The target is a hemerythrin-like domain-containing protein from Nitrospira: MSNQTMSTVEPSTELLNMLKADHDKVKELFEQFEQTADEEERAAIIGSALKELEVHADLEEKIIYPAVREHLEDKELITESLEEHHVVHLLIKELKGARVKPERRDAKFTVLAENVKHHIKEEEESLFPEALALDLDWDGLTAKVEEKKAKLTSETSHAKRRR

The starting design is an 87-residue minibinder: MSAQERRIRALRRILDEFRRGPGRPRKARIRMMYMAIFLLIEIDEERRRRRDDDDDEDDDEDDEEEDEEDEEIDRLWDEIAEFKRSL

The site is mostly helical. The target's Val87, Leu90, Leu91 and Val111 form a hydrophobic patch, with Glu94, Lys101, Arg104 and Lys108 toward one end and Glu114, Asn115 and His118 toward the other. The binder meets it with its second and third helices. Every complex described here is a computed model, and every binding outcome is a prediction rather than a measurement.

Each round makes substitutions in the current lead, initially the starting design, and is judged against it.

## Round 1

Q: How does predicted affinity change with D44E and K84F?

A: It rises. The binder's Glu44 keeps the salt bridges that aspartate makes with target Arg104 and Lys108, and its Phe84 lies against target Glu114 and Asn115, as lysine does. Longer reach or a broader packing surface may help, but the unchanged contacts do not say which. Both substitutions enter the current lead.

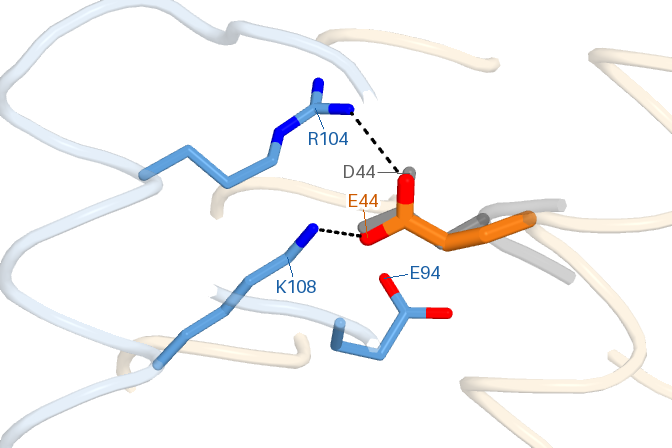
D44E, with the old side chain in gray, the new one in orange, and target Glu94, Arg104 and Lys108 in blue. The close-ups each come from a single predicted structure, whose polar contacts are dashed; the discussion ignores those that don't recur across predictions.

## Round 2

Q: Is modelled binding worse or better with I80V and A81Y?

A: Far worse. On helix 3, the shorter Val80 nearly loses hold of target Val111, while Tyr81 keeps target Thr110 and adds Glu114. The binder's Glu44 also loses its salt bridge to target Arg104, suggesting that the fit shifts more widely. Neither substitution is kept.

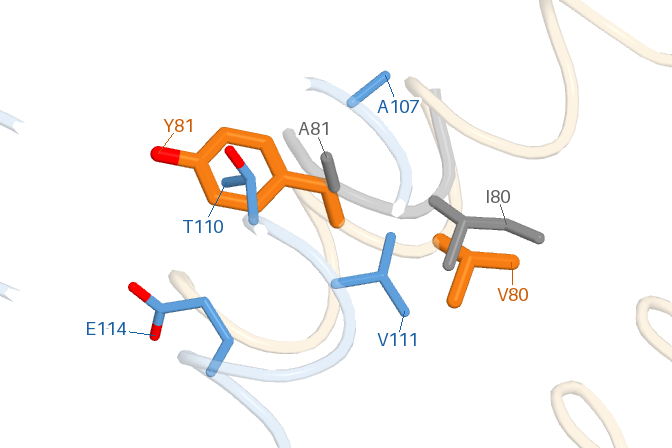
A81Y and I80V beside target Ala107, Thr110, Val111 and Glu114.

## Round 3

Q: Is the variant with R26W, I30A and I41Y predicted to be a stronger binder?

A: No, a much weaker one. Along helix 2, Trp26 gains packing against target His118 and Glu122, and Tyr41 reaches target Lys93, but Ala30 gives up isoleucine's contact with target His118. Salt bridges from binder Glu44 and Asp70 to target Arg104 also vanish, and these losses may outweigh the added aromatic surface. The current lead stands.

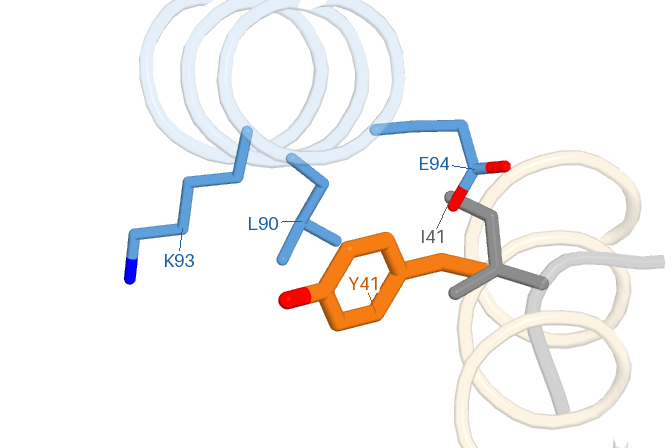
I41Y beside target Leu90, Lys93 and Glu94.

## Round 4

Q: Is complex formation predicted to be favoured or disfavoured by D58G, E66L and R85K?

A: Neither; it is essentially unaffected. Binder loop positions 58 and 66 make no lasting target contact before or after. On helix 3, Lys85 still rests against target Glu114 but lacks arginine's salt bridge to target Glu34, which appears dispensable here. The variant is set aside.

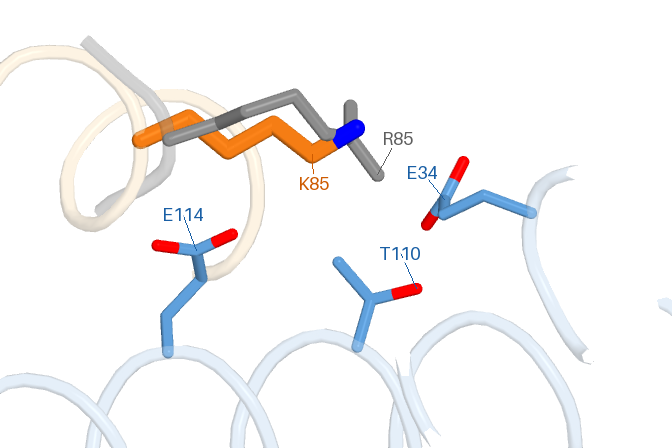
R85K beside target Glu34, Thr110 and Glu114.

## Round 5

Q: What effect do Y34Q and E64A have on computed affinity?

A: No discernible effect. On helix 2, Gln34 keeps tyrosine's contact with target Val87 and trades packing against target Glu84 for a hydrogen bond to Asn115, plausibly an even exchange. Binder loop position 64 stays clear of the target either way. The current lead is unchanged.

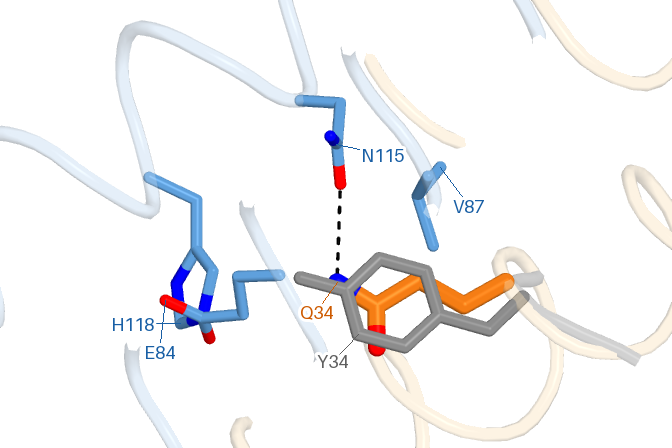
Y34Q beside target Glu84, Val87, Asn115 and His118.

## Round 6

Q: Does the variant with I30F, Y34F and A81F show enhanced predicted affinity over the current lead?

A: No, greatly diminished. Each phenylalanine keeps its predecessor's target partners: His118 for position 30, Glu84 and Val87 for 34, and Thr110 for 81. The added bulk may fit poorly, but the contacts do not explain the drop. None is kept.

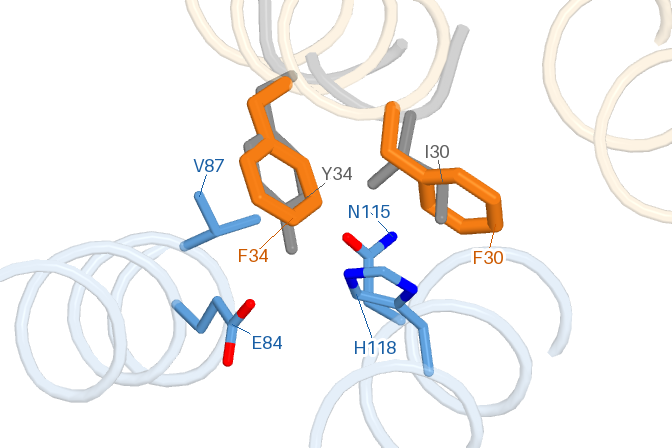
Y34F and I30F beside target Glu84, Val87, Asn115 and His118.

## Round 7

Q: What happens to predicted affinity with R26E, Y34E and I41M?

A: It falls. The binder's Glu26 gains a salt bridge to target Lys121, and its Met41 adds contact with target Leu91. However, binder Glu34, despite a hydrogen bond to target Asn115, loses tyrosine's packing and puts a negative charge near target Glu84. That repulsion is one possible cause. The current lead stays.

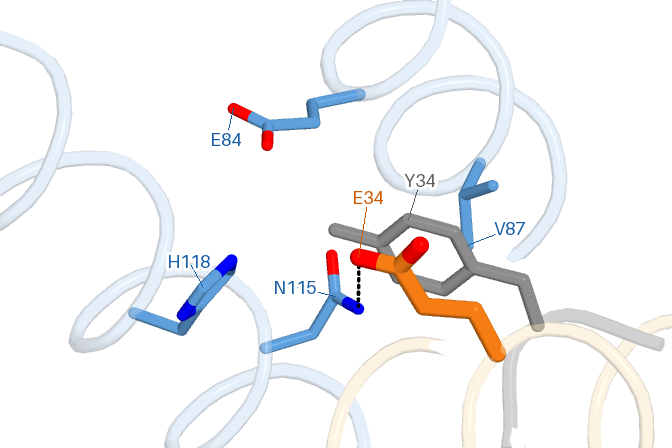
Y34E beside target Glu84, Val87, Asn115 and His118.

## Round 8

Q: Is binding expected to be worse or better with F38A and R85D?

A: Much worse. Alanine at binder position 38 removes a ring that covers target His86, Val87 and Leu90. The binder's Asp85 loses the salt bridge to target Glu34 and sets like charge beside target Glu114. Lost hydrophobic burial and charge repulsion could both contribute, and the pair is dropped.

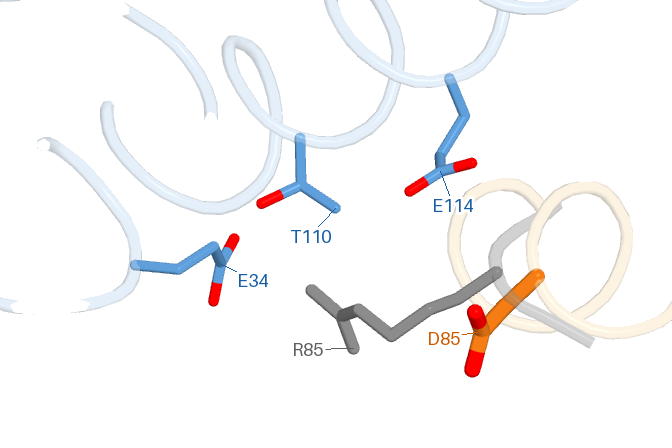
R85D beside target Glu34, Thr110 and Glu114.

## Round 9

Q: Do E44H, A81L and F84S make a stronger binder in the model?

A: No, a weaker one. The binder's His44 loses glutamate's salt bridges to target Arg104 and Lys108, as expected without a negative charge. On helix 3, Leu81 adds contact with target Val111, and Ser84 swaps packing on target Asn115 for hydrogen bonds to Asn115 and His118. These gains apparently fail to compensate, and nothing is carried forward.

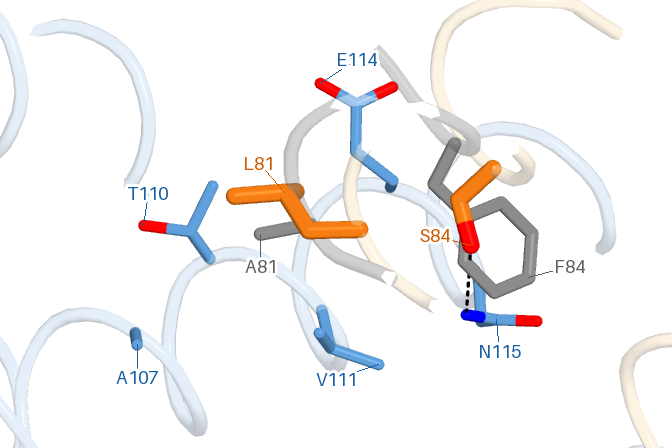
F84S and A81L beside target Thr110, Val111, Glu114 and Asn115.

## Round 10

Q: Do I41L, D70Q and R85Q favour or disfavour the modelled complex?

A: They strongly disfavour it. The binder's Leu41 adds contact with target Leu91, but both glutamines remove charges from helix 3. Gln70 loses salt bridges to target Lys101 and Arg104, and Gln85 exchanges the bridge to target Glu34 for a hydrogen bond to Glu114. Poorer charge pairing may contribute, though no substitution is isolated. The current lead remains.

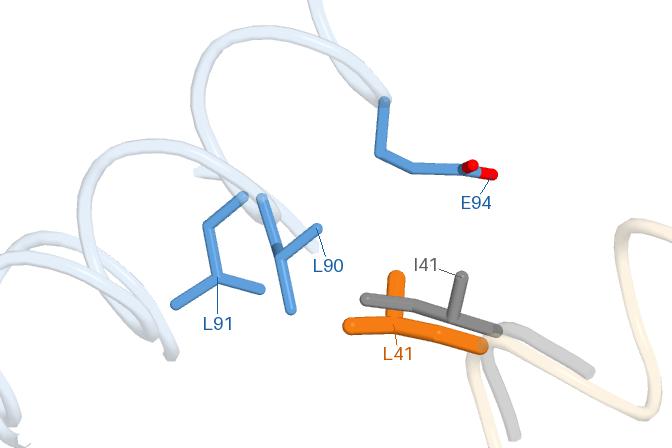
I41L beside target Leu90, Leu91 and Glu94.

## Round 11

Q: How do I41N and R85S affect the binder's computed affinity?

A: It decreases sharply. Where binder Ile41 sits against target Leu90 and Glu94, the polar asparagine only grazes Leu90. The binder's short Ser85 loses the salt bridge to target Glu34 and most of the contact with Glu114. Both helices probably lose grip, and the variant is discarded.

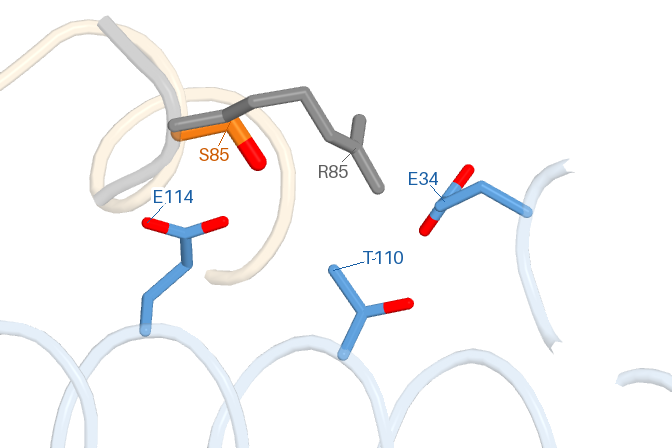
R85S beside target Glu34, Thr110 and Glu114.

## Round 12

Q: Do K27T, I37F and D70L enhance predicted affinity over the current lead?

A: No, they greatly diminish it. The binder's Phe37 adds target Leu90 to isoleucine's contacts with Val87, Leu91 and Val111. Meanwhile binder Thr27 loses the salt bridge to target Glu80, and binder Leu70 loses those to target Lys101 and Arg104. Lost charge pairs or crowding at the patch could be responsible. None is retained.

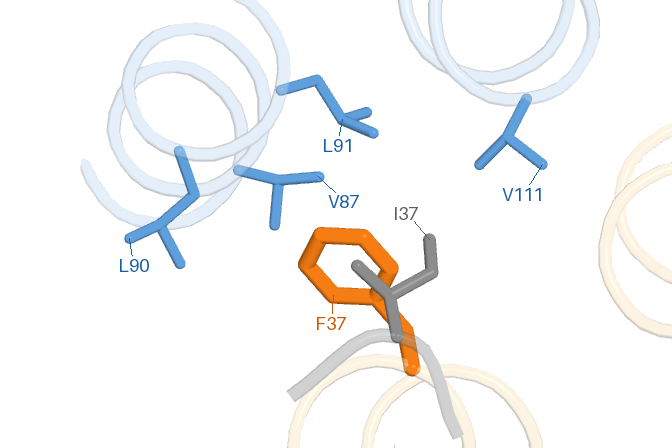
I37F beside target Val87, Leu90, Leu91 and Val111.

## Round 13

Q: What change in predicted affinity follows from I41V, E44M and F84I?

A: It falls steeply. The binder's Val41 keeps target Leu90 but no longer reaches Glu94, its neutral Met44 cannot form salt bridges with target Arg104 and Lys108, and its Ile84 lets go of target Asn115. The interface thins at every substituted position, so the penalty may be cumulative. The current lead holds.

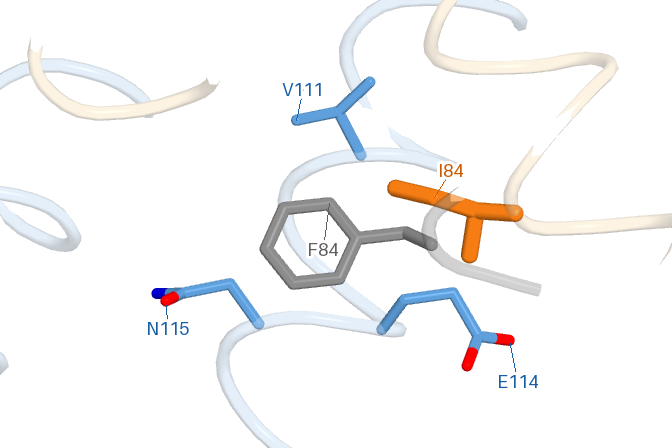
F84I beside target Val111, Glu114 and Asn115.

## Round 14

Q: Is predicted binding worse or better with Y34Q, D70S and R85K?

A: Better. The binder's Gln34 hydrogen-bonds to target Asn115, its Lys85 keeps the salt bridge to target Glu34, and its Phe84 now also touches target His118. Binder Ser70 gives up aspartate's salt bridges but holds target Arg104 through a new hydrogen bond alongside the existing backbone one. Y34Q and R85K make little difference in rounds 4 and 5, which points to D70S or to the combination. All three join the current lead.

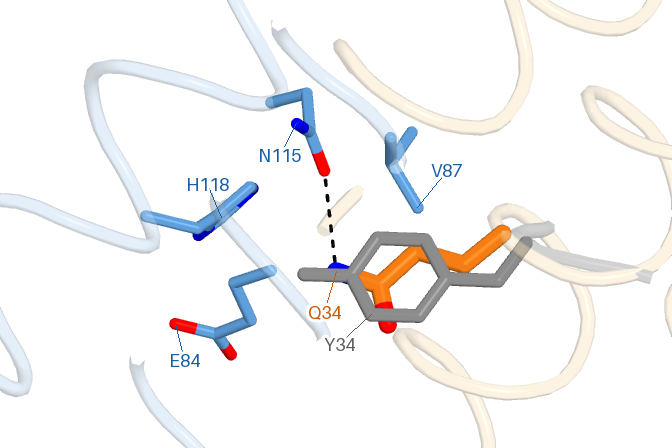
Y34Q with target Glu84, Val87, Asn115 and His118.

## Round 15

Q: Is the variant with E64L and F84D expected to bind more strongly?

A: No, more weakly. In the current lead, loop residue Glu64 forms a salt bridge with target Arg104, which leucine cannot make. The binder also docks differently, with Asp84 meeting target Ala107 and Thr110 in place of the ring's partners Val111, Glu114, Asn115 and His118. A small acid probably suits that partly acidic surface poorly. Neither is kept.

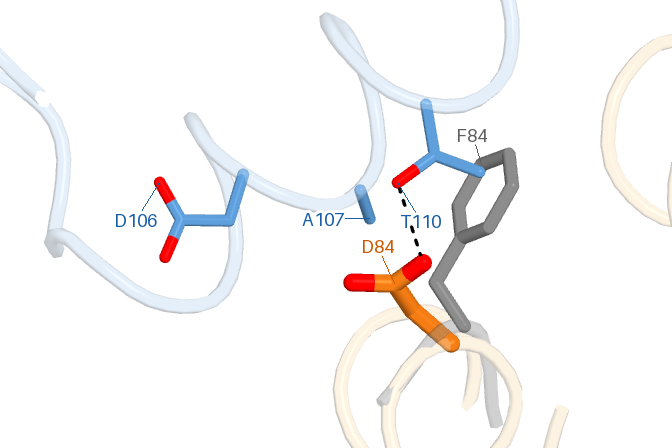
F84D beside target Asp106, Ala107 and Thr110, with the old binder overlaid on the new pose.

## Round 16

Q: Is computed complex formation favoured or disfavoured by I37T, D54A and D62E?

A: Neither; it is about the same. The binder's Thr37 keeps target Leu91 but loses Val87 and Val111, while loop positions 54 and 62 remain away from the target. A new salt bridge from binder Lys27 to target Glu122 may offset the lost packing. The current lead is unchanged.

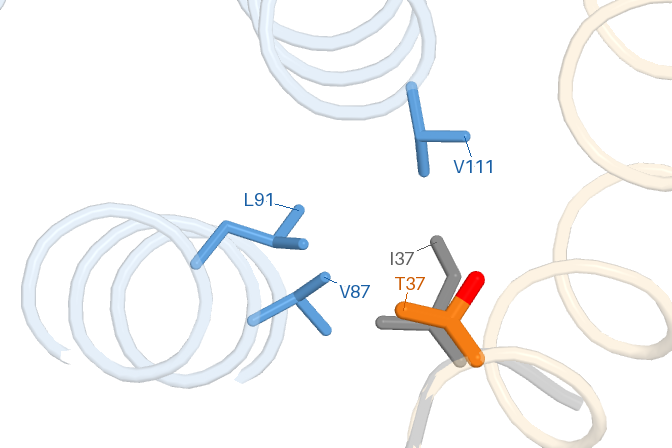
I37T beside target Val87, Leu91 and Val111.

## Round 17

Q: What do D58G and E66L do to predicted affinity?

A: Nothing discernible. As in round 4, neither binder loop position engages the target. Binder Arg26 and Phe84 lose their contacts with target His118, apparently at little cost. The substitutions are left out.

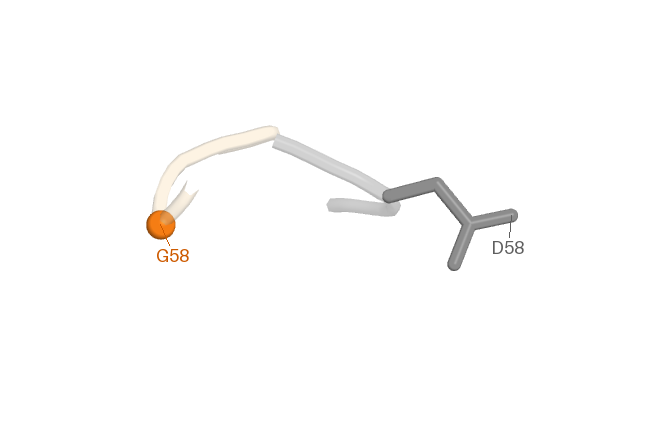
D58G, with the old binder overlaid on the new pose and no target residue near enough to draw.

## Round 18

Q: Does the variant with K27M, I30T and S70K show enhanced modelled affinity over the current lead?

A: No, diminished. The binder's Thr30 adds a hydrogen bond to target His118, but its Met27 loses the salt bridge to target Glu80. Binder Lys70 replaces serine's hydrogen bonds to target Arg104 with a nearby positive charge. Both charge changes plausibly hurt, and the variant is dropped.

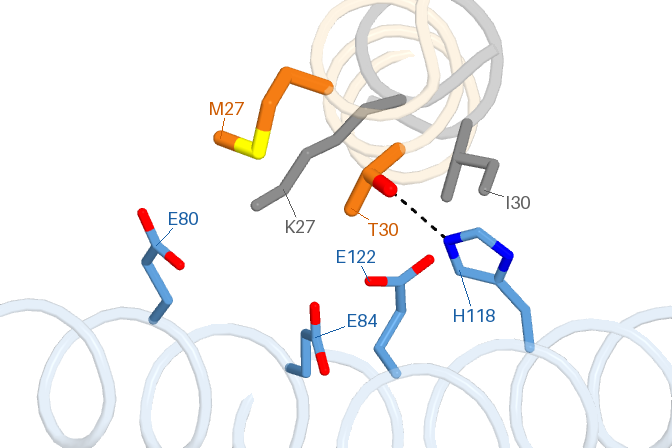
I30T and K27M beside target Glu80, Glu84, His118 and Glu122.

## The final design

The best design overall comes from round 14. It carries Y34Q, D44E, D70S, K84F and R85K, and is predicted to bind better than the start, with a confidently modelled interface.

Its sequence is: MSAQERRIRALRRILDEFRRGPGRPRKARIRMMQMAIFLLIEIEEERRRRRDDDDDEDDDEDDEEEDEESEEIDRLWDEIAEFFKSL

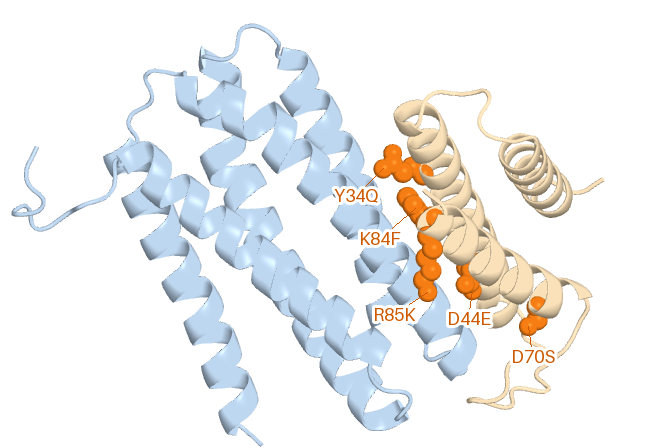
The final complex, with the target in pale blue, the binder in pale orange, and side chains that differ from the start as orange spheres.

## What this target wants

Because substitutions always come in groups, the preferences at single positions are inferences. The predictions favour a hydrophobic centre, with binder Ile37, Phe38, Ile41, Trp77 and Ile80 covering target Val87, Leu90, Leu91 and Val111. Every variant that replaces Ile41 fares worse, whereas position 37 can accept threonine. At binder position 84, they favour phenylalanine lying across target Glu114 and Asn115.

Around that centre, they favour complementary polar groups on the binder: glutamate at 44 for target Arg104 and Lys108, lysine at 27 for target Glu80, and lysine or arginine at 85 for target Glu34 and Glu114. Serine or aspartate at 70 suits target Arg104, and glutamine or tyrosine at 34 covers target Val87. Binder loop positions 54, 58, 62 and 66 appear tolerant.

The predictions argue against enlarging the binder's Ala81, trimming its Phe38 or Ile80, or removing the charge at positions 27, 44 or 85. They also disfavour new like-charge pairings, such as an acid at binder position 34 or 85, or lysine at 70.